# Fitting a minibinder to an ArsR family regulator

How does a small helical protein hold on to a surface where greasy side chains lie among charged and polar ones? Covering hydrocarbon is usually favorable, but a polar group stripped of its water needs a new partner. This site on an ArsR family DNA-binding transcriptional regulator from Acetoanaerobium noterae poses both demands at once.

The target sequence: MDSNTPTSTVLKPDKYNHLSKVCKALSSPKRLLIIDLICDGPKPVEKIANRSGMTIANTSQHLQTLLEAKFVKFEKKGLYSIYRLSNPAVENILHNIQDL

The starting binder, 83 residues long: SKEEKEKAKKMEKYLSIALLIALSVVEVKKDATKEQQKELNELAKTMAKEVKKAIKKDDAEELRETVKKSFEKLMAIGDKVYN

Structure prediction before any mutation:
């Protein structure tokens, strides 16, 4: 039994840290729905939650995952956080998936 | 020809999504239960076989169907893992 994995399968984690976040972000239908909801313009968390049918807490959790993947960015307007897409590759990926 | 170029673009698009699914299987497994990891491994194995077959046949619609089915399975598993 080979106890050693070839070095090509043990990749440097920092090289793939962003790719890992991208893959995680895209592996949830709820997060894909959020991306789709933001495609037509920036929205506050409350509106995203209402339109997605999720609680504000769950929506915020998903938005944090999307933020870590750099798929969204937000701007504070007073007490409100407004989220918009920040990565054109995300739109391309979503559109390609929707064409399936 | 125009038809061949359009087909090649479709094949490239579908293959890029297949690659994304394969990478996502690796990532989702880190957060998955042992049972879910087994489902993810089977997804990747089945997709790889069907993708290879579709490429050999140069069959863009077969590739599309494989990718669509595989992505739907990834979504079902990912929804459970990440609720």

All structures and effects on binding here are computed, and none has been tested by experiment. Each mutant makes one or more swaps in the binder and is compared with the best design so far.

## The faces of helices 1 and 3

What comes of changing glutamate 27 to asparagine in helix 1 and glycine 78 to asparagine in helix 3? The mutant ranks lower. Glu27 originally hydrogen-bonds to target Ser20 and rests against target Cys23, while Gly78 grazes target Ser27. The new complex cannot be modeled reliably, and neither swap can be singled out.

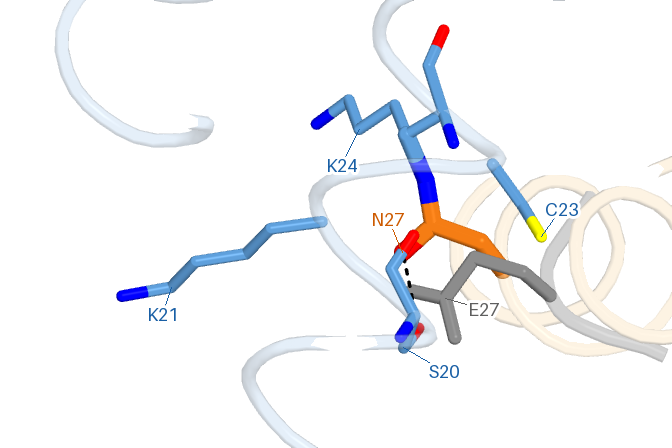
Glutamate 27 to asparagine near target Ser20, Cys23 and Lys24, with the old side chain gray, the new one orange and target residues blue. These views use one predicted model apiece and draw its polar contacts as dashes; the text goes by what most predictions agree on, which may be fewer bonds.

How does helix 3 take valine 67 to phenylalanine with methionine 75 to leucine? The result is a predicted loss. Val67 lies against target Leu100, and Met75 spans target Ser27, Pro29 and Leu32. Both replacements are hydrophobic, so shape may be the difficulty, though their placement is uncertain.

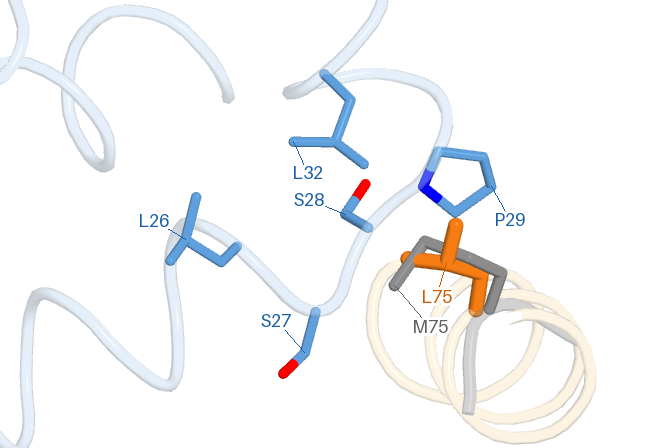
Methionine 75 to leucine beside target Ser27, Pro29 and Leu32.

What about lysine 13 to histidine and lysine 30 to valine in helix 1, plus phenylalanine 71 to tryptophan in helix 3? This mutant underperforms in silico, with no dependable binding arrangement. Lys13 normally forms a salt bridge with target Asp99, binder Lys30 skims target Ser20, and Phe71 sits among target Leu32, Ile97 and Leu100. Lost charge or the larger ring could be responsible.

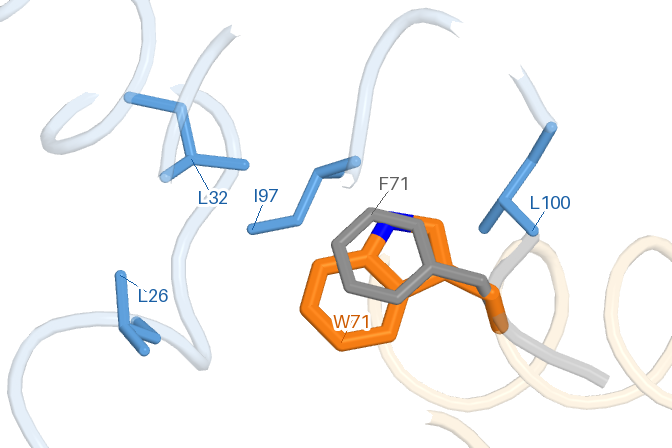
Phenylalanine 71 to tryptophan among target Leu26, Leu32, Ile97 and Leu100.

How does lysine 13 to methionine fare alongside glutamate 27 to leucine? The pair is predicted to bind worse. Its geometry is unresolved, but these side chains cannot supply the salt bridge to target Asp99 or the hydrogen bond to target Ser20.

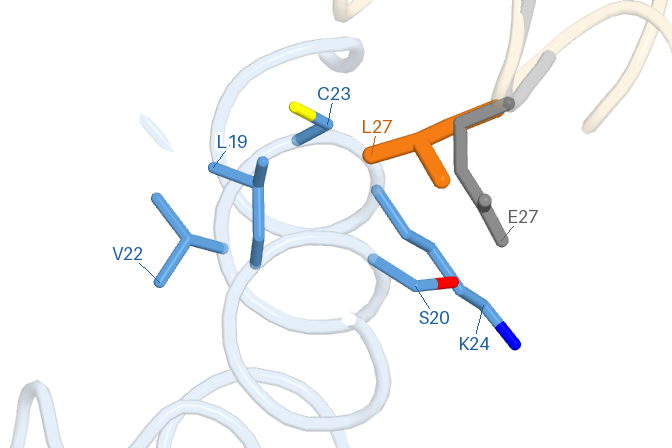
Glutamate 27 to leucine, overlaid on the earlier design's pose, near target Ser20, Cys23 and Lys24.

Does aspartate 79 to glutamate, in helix 3, make a difference? Yes, it ranks lower. Asp79 touches target Pro29 and forms a salt bridge with target Lys30. Glutamate keeps the charge but adds a carbon, suggesting that reach matters, although no trustworthy model shows how.

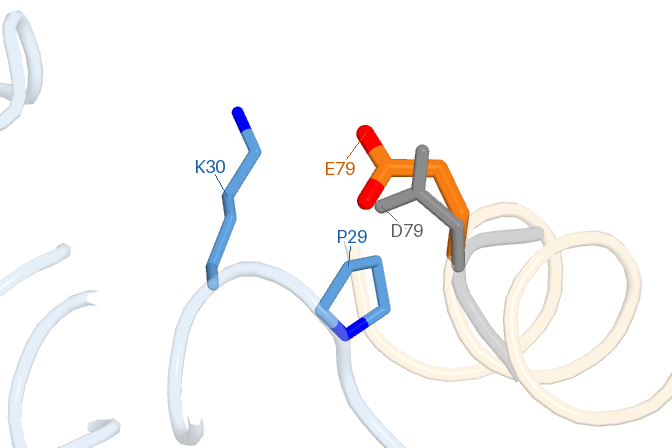
Aspartate 79 to glutamate beside target Pro29 and Lys30.

What follows from lysine 30 to threonine with phenylalanine 71 to asparagine? A predicted loss follows, and the binder's position becomes uncertain. Binder Lys30 has little contact to lose, so the likelier cause is a small amide replacing the ring against target Leu32, Ile97 and Leu100.

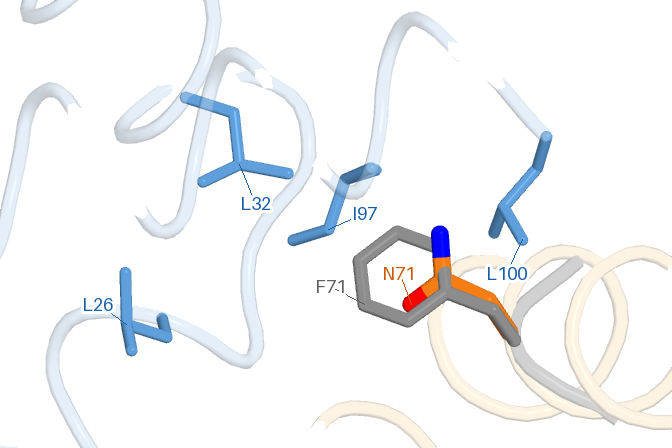
Phenylalanine 71 to asparagine, overlaid on the earlier design's pose, near target Leu32, Ile97 and Leu100.

## Helix 1 and the C-terminal tail

What happens with serine 16 to glutamine and isoleucine 17 to leucine in helix 1, plus asparagine 83 to proline in the tail? The mutant ranks far higher and becomes the best design so far. Position 16 has no lasting contact either way, and Leu17 meets target Asn96 and Leu100 as isoleucine does.

The tail changes partners: the backbone at position 83 trades its hydrogen bond to target Lys30 for bonds to target Asn58 and His62, and binder Tyr82 shifts from target Ser27 to Ser28. Binder Arg64 also leaves target Leu100. Proline's rigidity may steady the tail, but the swaps share the credit.

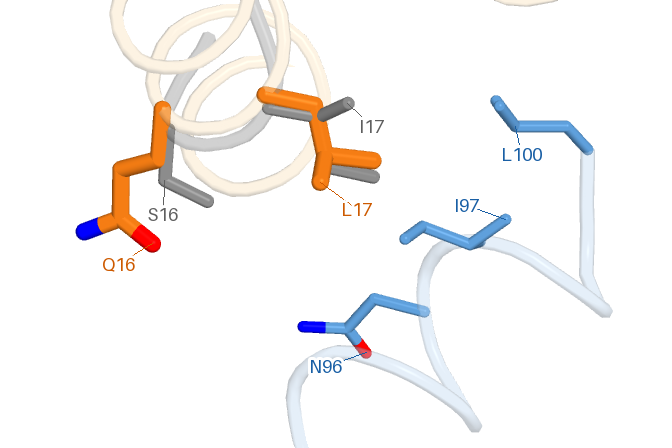
Isoleucine 17 to leucine and serine 16 to glutamine, with target Asn96, Ile97 and Leu100.

How does this design respond to serine 24 to isoleucine in helix 1, with tyrosine 82 to glutamine and proline 83 to histidine? It underperforms in silico. Ile24 makes fuller contact than serine, against target Cys23, Leu26 and Ser27. However, Gln82 exchanges the ring's packing against target Lys24, Ser28 and Arg31 for a hydrogen bond to that arginine, and His83 loses the bonds to target Asn58 and His62. The tail's losses probably dominate.

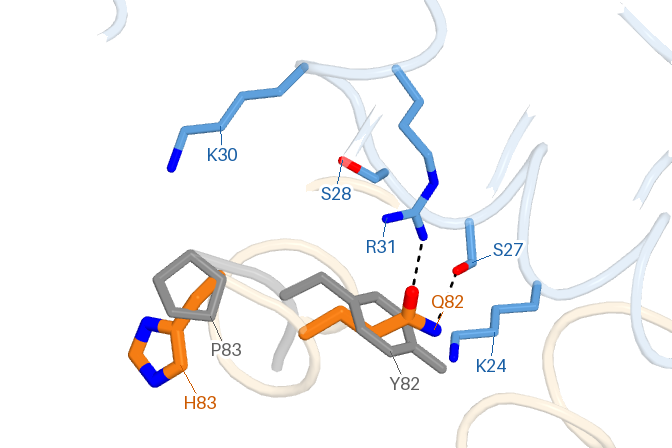
Tyrosine 82 to glutamine and proline 83 to histidine near target Lys24, Lys30 and Arg31.

What does glutamate 27 to leucine do alone? It brings a large predicted loss, leaving no credible bound model. Leucine, like the earlier asparagine, lacks glutamate's charge and reach, which may be needed around target Ser20.

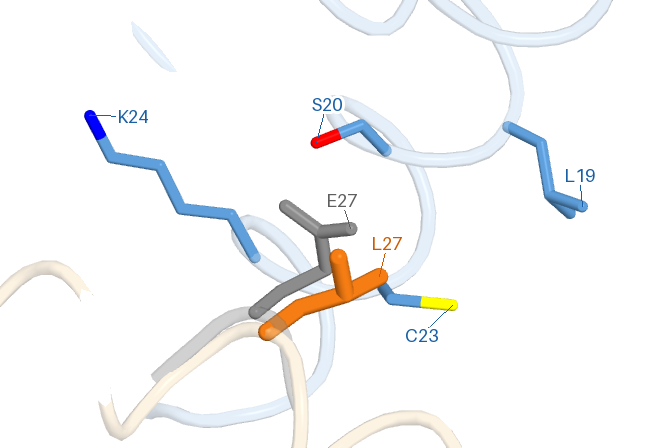
Glutamate 27 to leucine beside target Ser20, Cys23 and Lys24.

And serine 24 to isoleucine alone? This mutant is predicted to bind better and is carried forward. Where serine only brushes the surface, isoleucine settles against target Cys23, Leu26 and Ser27, plausibly burying more nonpolar area. Binder Glu27 also reaches target Lys24, and Tyr82 returns from target Ser28 to Ser27. The tail swaps evidently mask this benefit in the earlier combination.

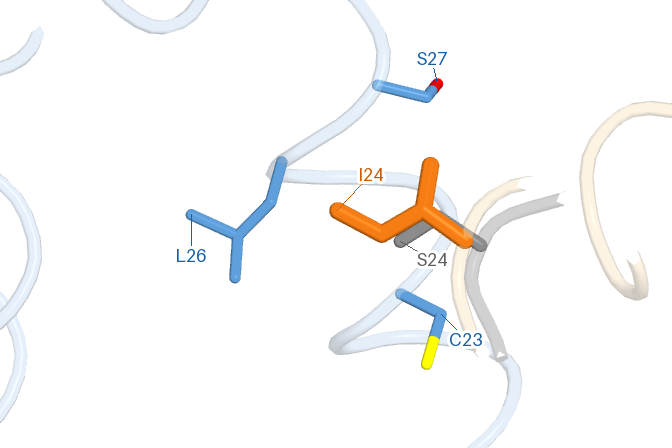
Serine 24 to isoleucine beside target Cys23, Leu26 and Ser27.

## Around the target's C-terminus

Does lysine 69 to threonine, in helix 3, matter? The ranking is essentially unchanged, and the swap is not kept. Neither side chain makes lasting contact with the target.

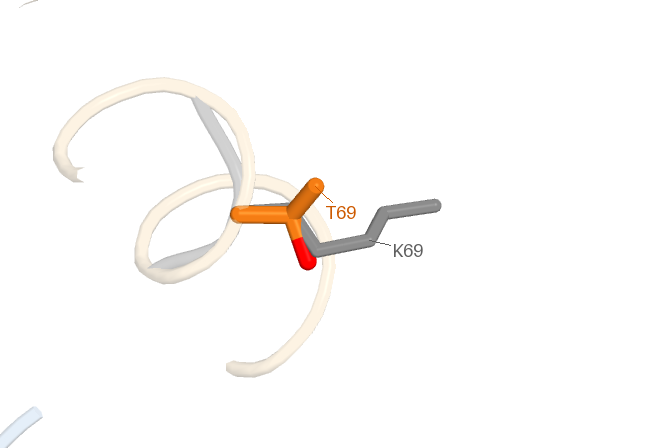
Lysine 69 to threonine, with no target residue near enough to draw.

What of its neighbor, lysine 68 to methionine? That mutant ranks far lower. Both side chains lie against target Leu100, but only lysine hydrogen-bonds to its backbone. The amino group therefore seems to supply something that packing cannot.

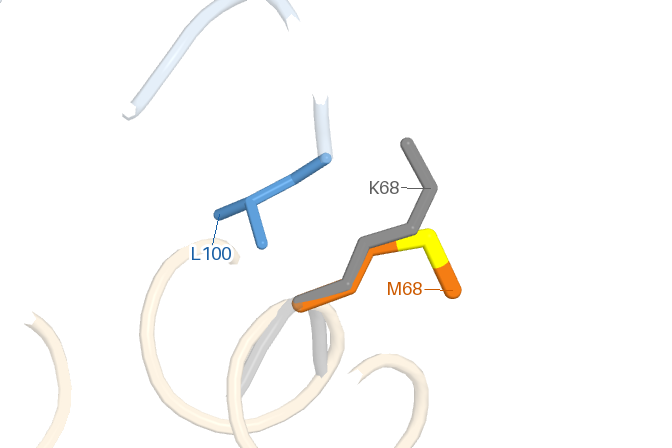
Lysine 68 to methionine beside target Leu100.

## The two ends of the interface

How does the tail take proline 83 to glutamine? The predicted loss is large. Gln83 only grazes target Lys30, Asn58 and His62, without proline's backbone hydrogen bonds, and binder Tyr82 slips off target Arg31. This supports the idea that proline positions the tail.

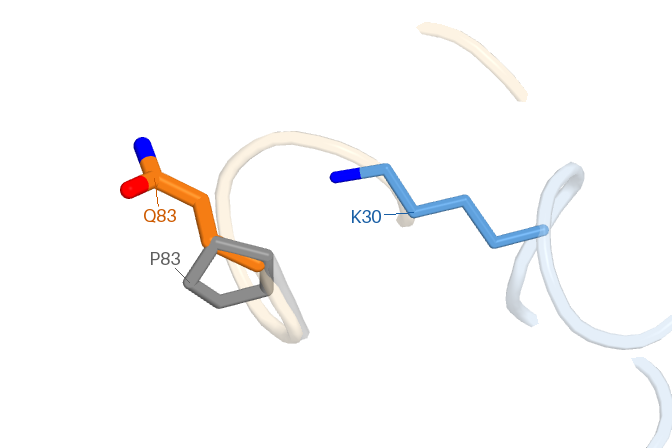
Proline 83 to glutamine near target Lys30.

What results from leucine 17 to methionine with lysine 30 to histidine, both in helix 1? The mutant is predicted to bind far worse. Met17 keeps target Asn96 and Leu100 and adds Ile97, while His30 loses a faint touch on target Ser20. Binder Pro83 also loses its bond to target Asn58. The local contacts do not explain so large a drop.

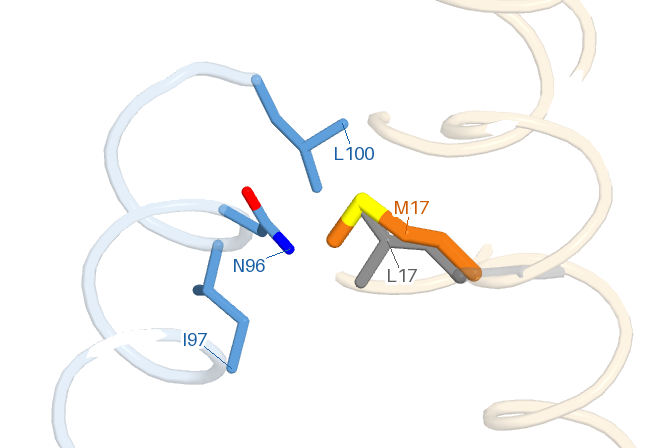
Leucine 17 to methionine beside target Asn96, Ile97 and Leu100.

Where does aspartate 79 to methionine land? It ranks far lower, with no well-defined complex. A neutral side chain cannot form the salt bridge to target Lys30. Together with the glutamate mutant, this suggests that both charge and length count.

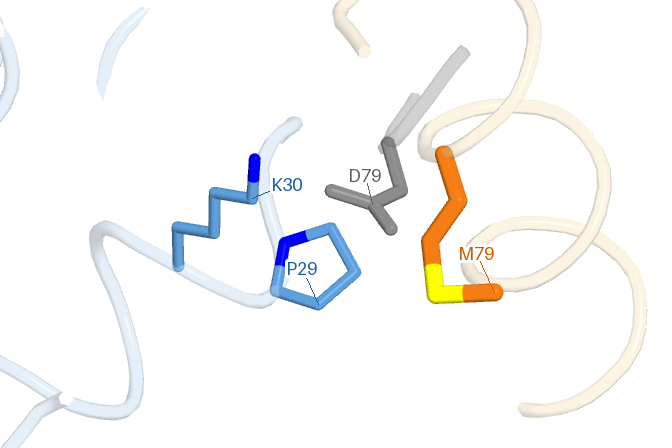
Aspartate 79 to methionine beside target Pro29 and Lys30.

What is the effect of tyrosine 82 to leucine in the tail? The mutant underperforms in silico by a wide margin. Tyrosine covers target Lys24, Ser27 and Arg31, whereas leucine reaches only the lysine. Binder Met75 also loses target Leu32, and Pro83 its bond to target Asn58. The broad ring appears to brace this region.

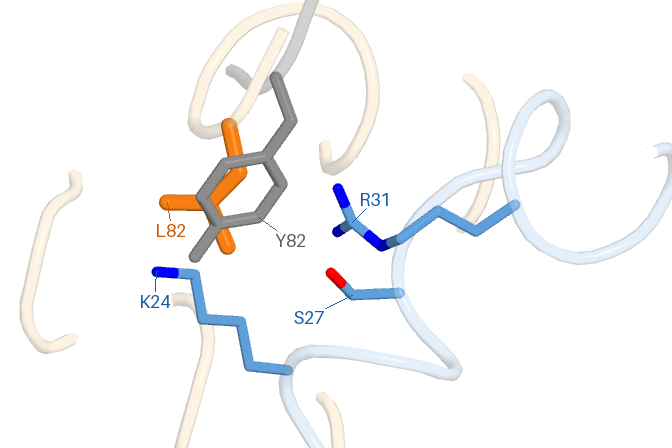
Tyrosine 82 to leucine near target Lys24, Ser27 and Arg31.

## The margins of the binding face

What do leucine 15 to serine in helix 1 and threonine 66 to alanine in helix 3 bring? They bring a predicted gain, and both are kept. Neither position steadily touches the target before or after. Binder Phe71 regains a contact with target Leu100 seen in the starting design. The helices may settle differently, but the contacts leave the cause open.

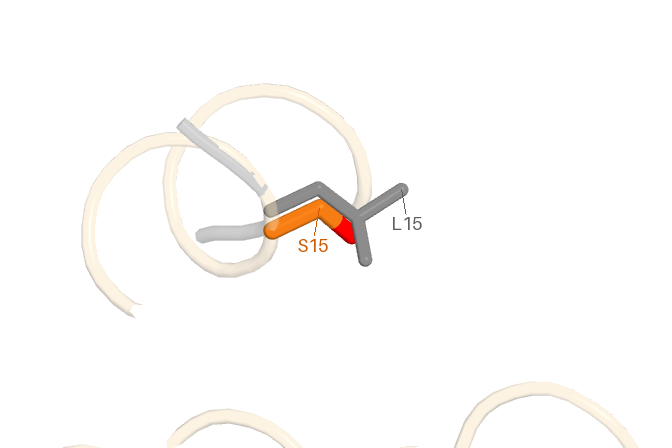
Leucine 15 to serine, with no target residue near enough to draw.

How does glycine 78 to aspartate fare in helix 3? It is predicted to bind far worse. Glycine lightly touches target Ser27 and Pro29, and the mutant cannot be placed reliably. There may be little room for a side chain, which would also fit the earlier mutant carrying asparagine here.

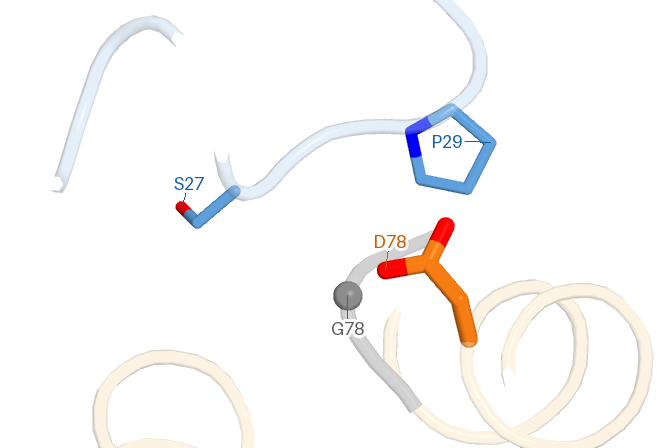
Glycine 78 to aspartate beside target Ser27 and Pro29.

## The whole interface

The best design overall carries leucine 15 to serine, serine 16 to glutamine, isoleucine 17 to leucine, serine 24 to isoleucine, threonine 66 to alanine and asparagine 83 to proline. It ranks far higher than the start, and its interface is modeled with confidence.

Its sequence: SKEEKEKAKKMEKYSQLALLIALIVVEVKKDATKEQQKELNELAKTMAKEVKKAIKKDDAEELREAVKKSFEKLMAIGDKVYP

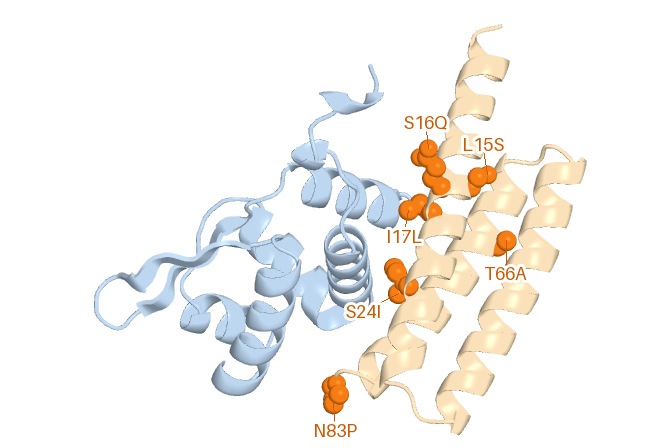
The final complex, with the target pale blue, the binder pale orange and side chains that differ from the start as orange spheres.

What does this target want from a binder? The predictions favor a fitted hydrophobic face: binder Tyr14, Leu17, Val67 and Phe71 around target Leu100, binder Leu20 and Ile24 against target Leu26, and binder Met75 over target Ser27 and Pro29. Around it they favor specific polar partners: Glu27 for target Ser20, the short, acidic Asp79 for target Lys30, and Lys68 for the backbone of target Leu100. Binder Lys13 pairs with target Asp99, though its contribution is never isolated. In the tail, they favor an aromatic Tyr82 and a rigid Pro83 whose backbone meets target Asn58 and His62.

The same predictions argue against replacing the polar partners with greasy side chains, lengthening the binder's acid at 79, crowding its Gly78, or giving up either ring in its tail.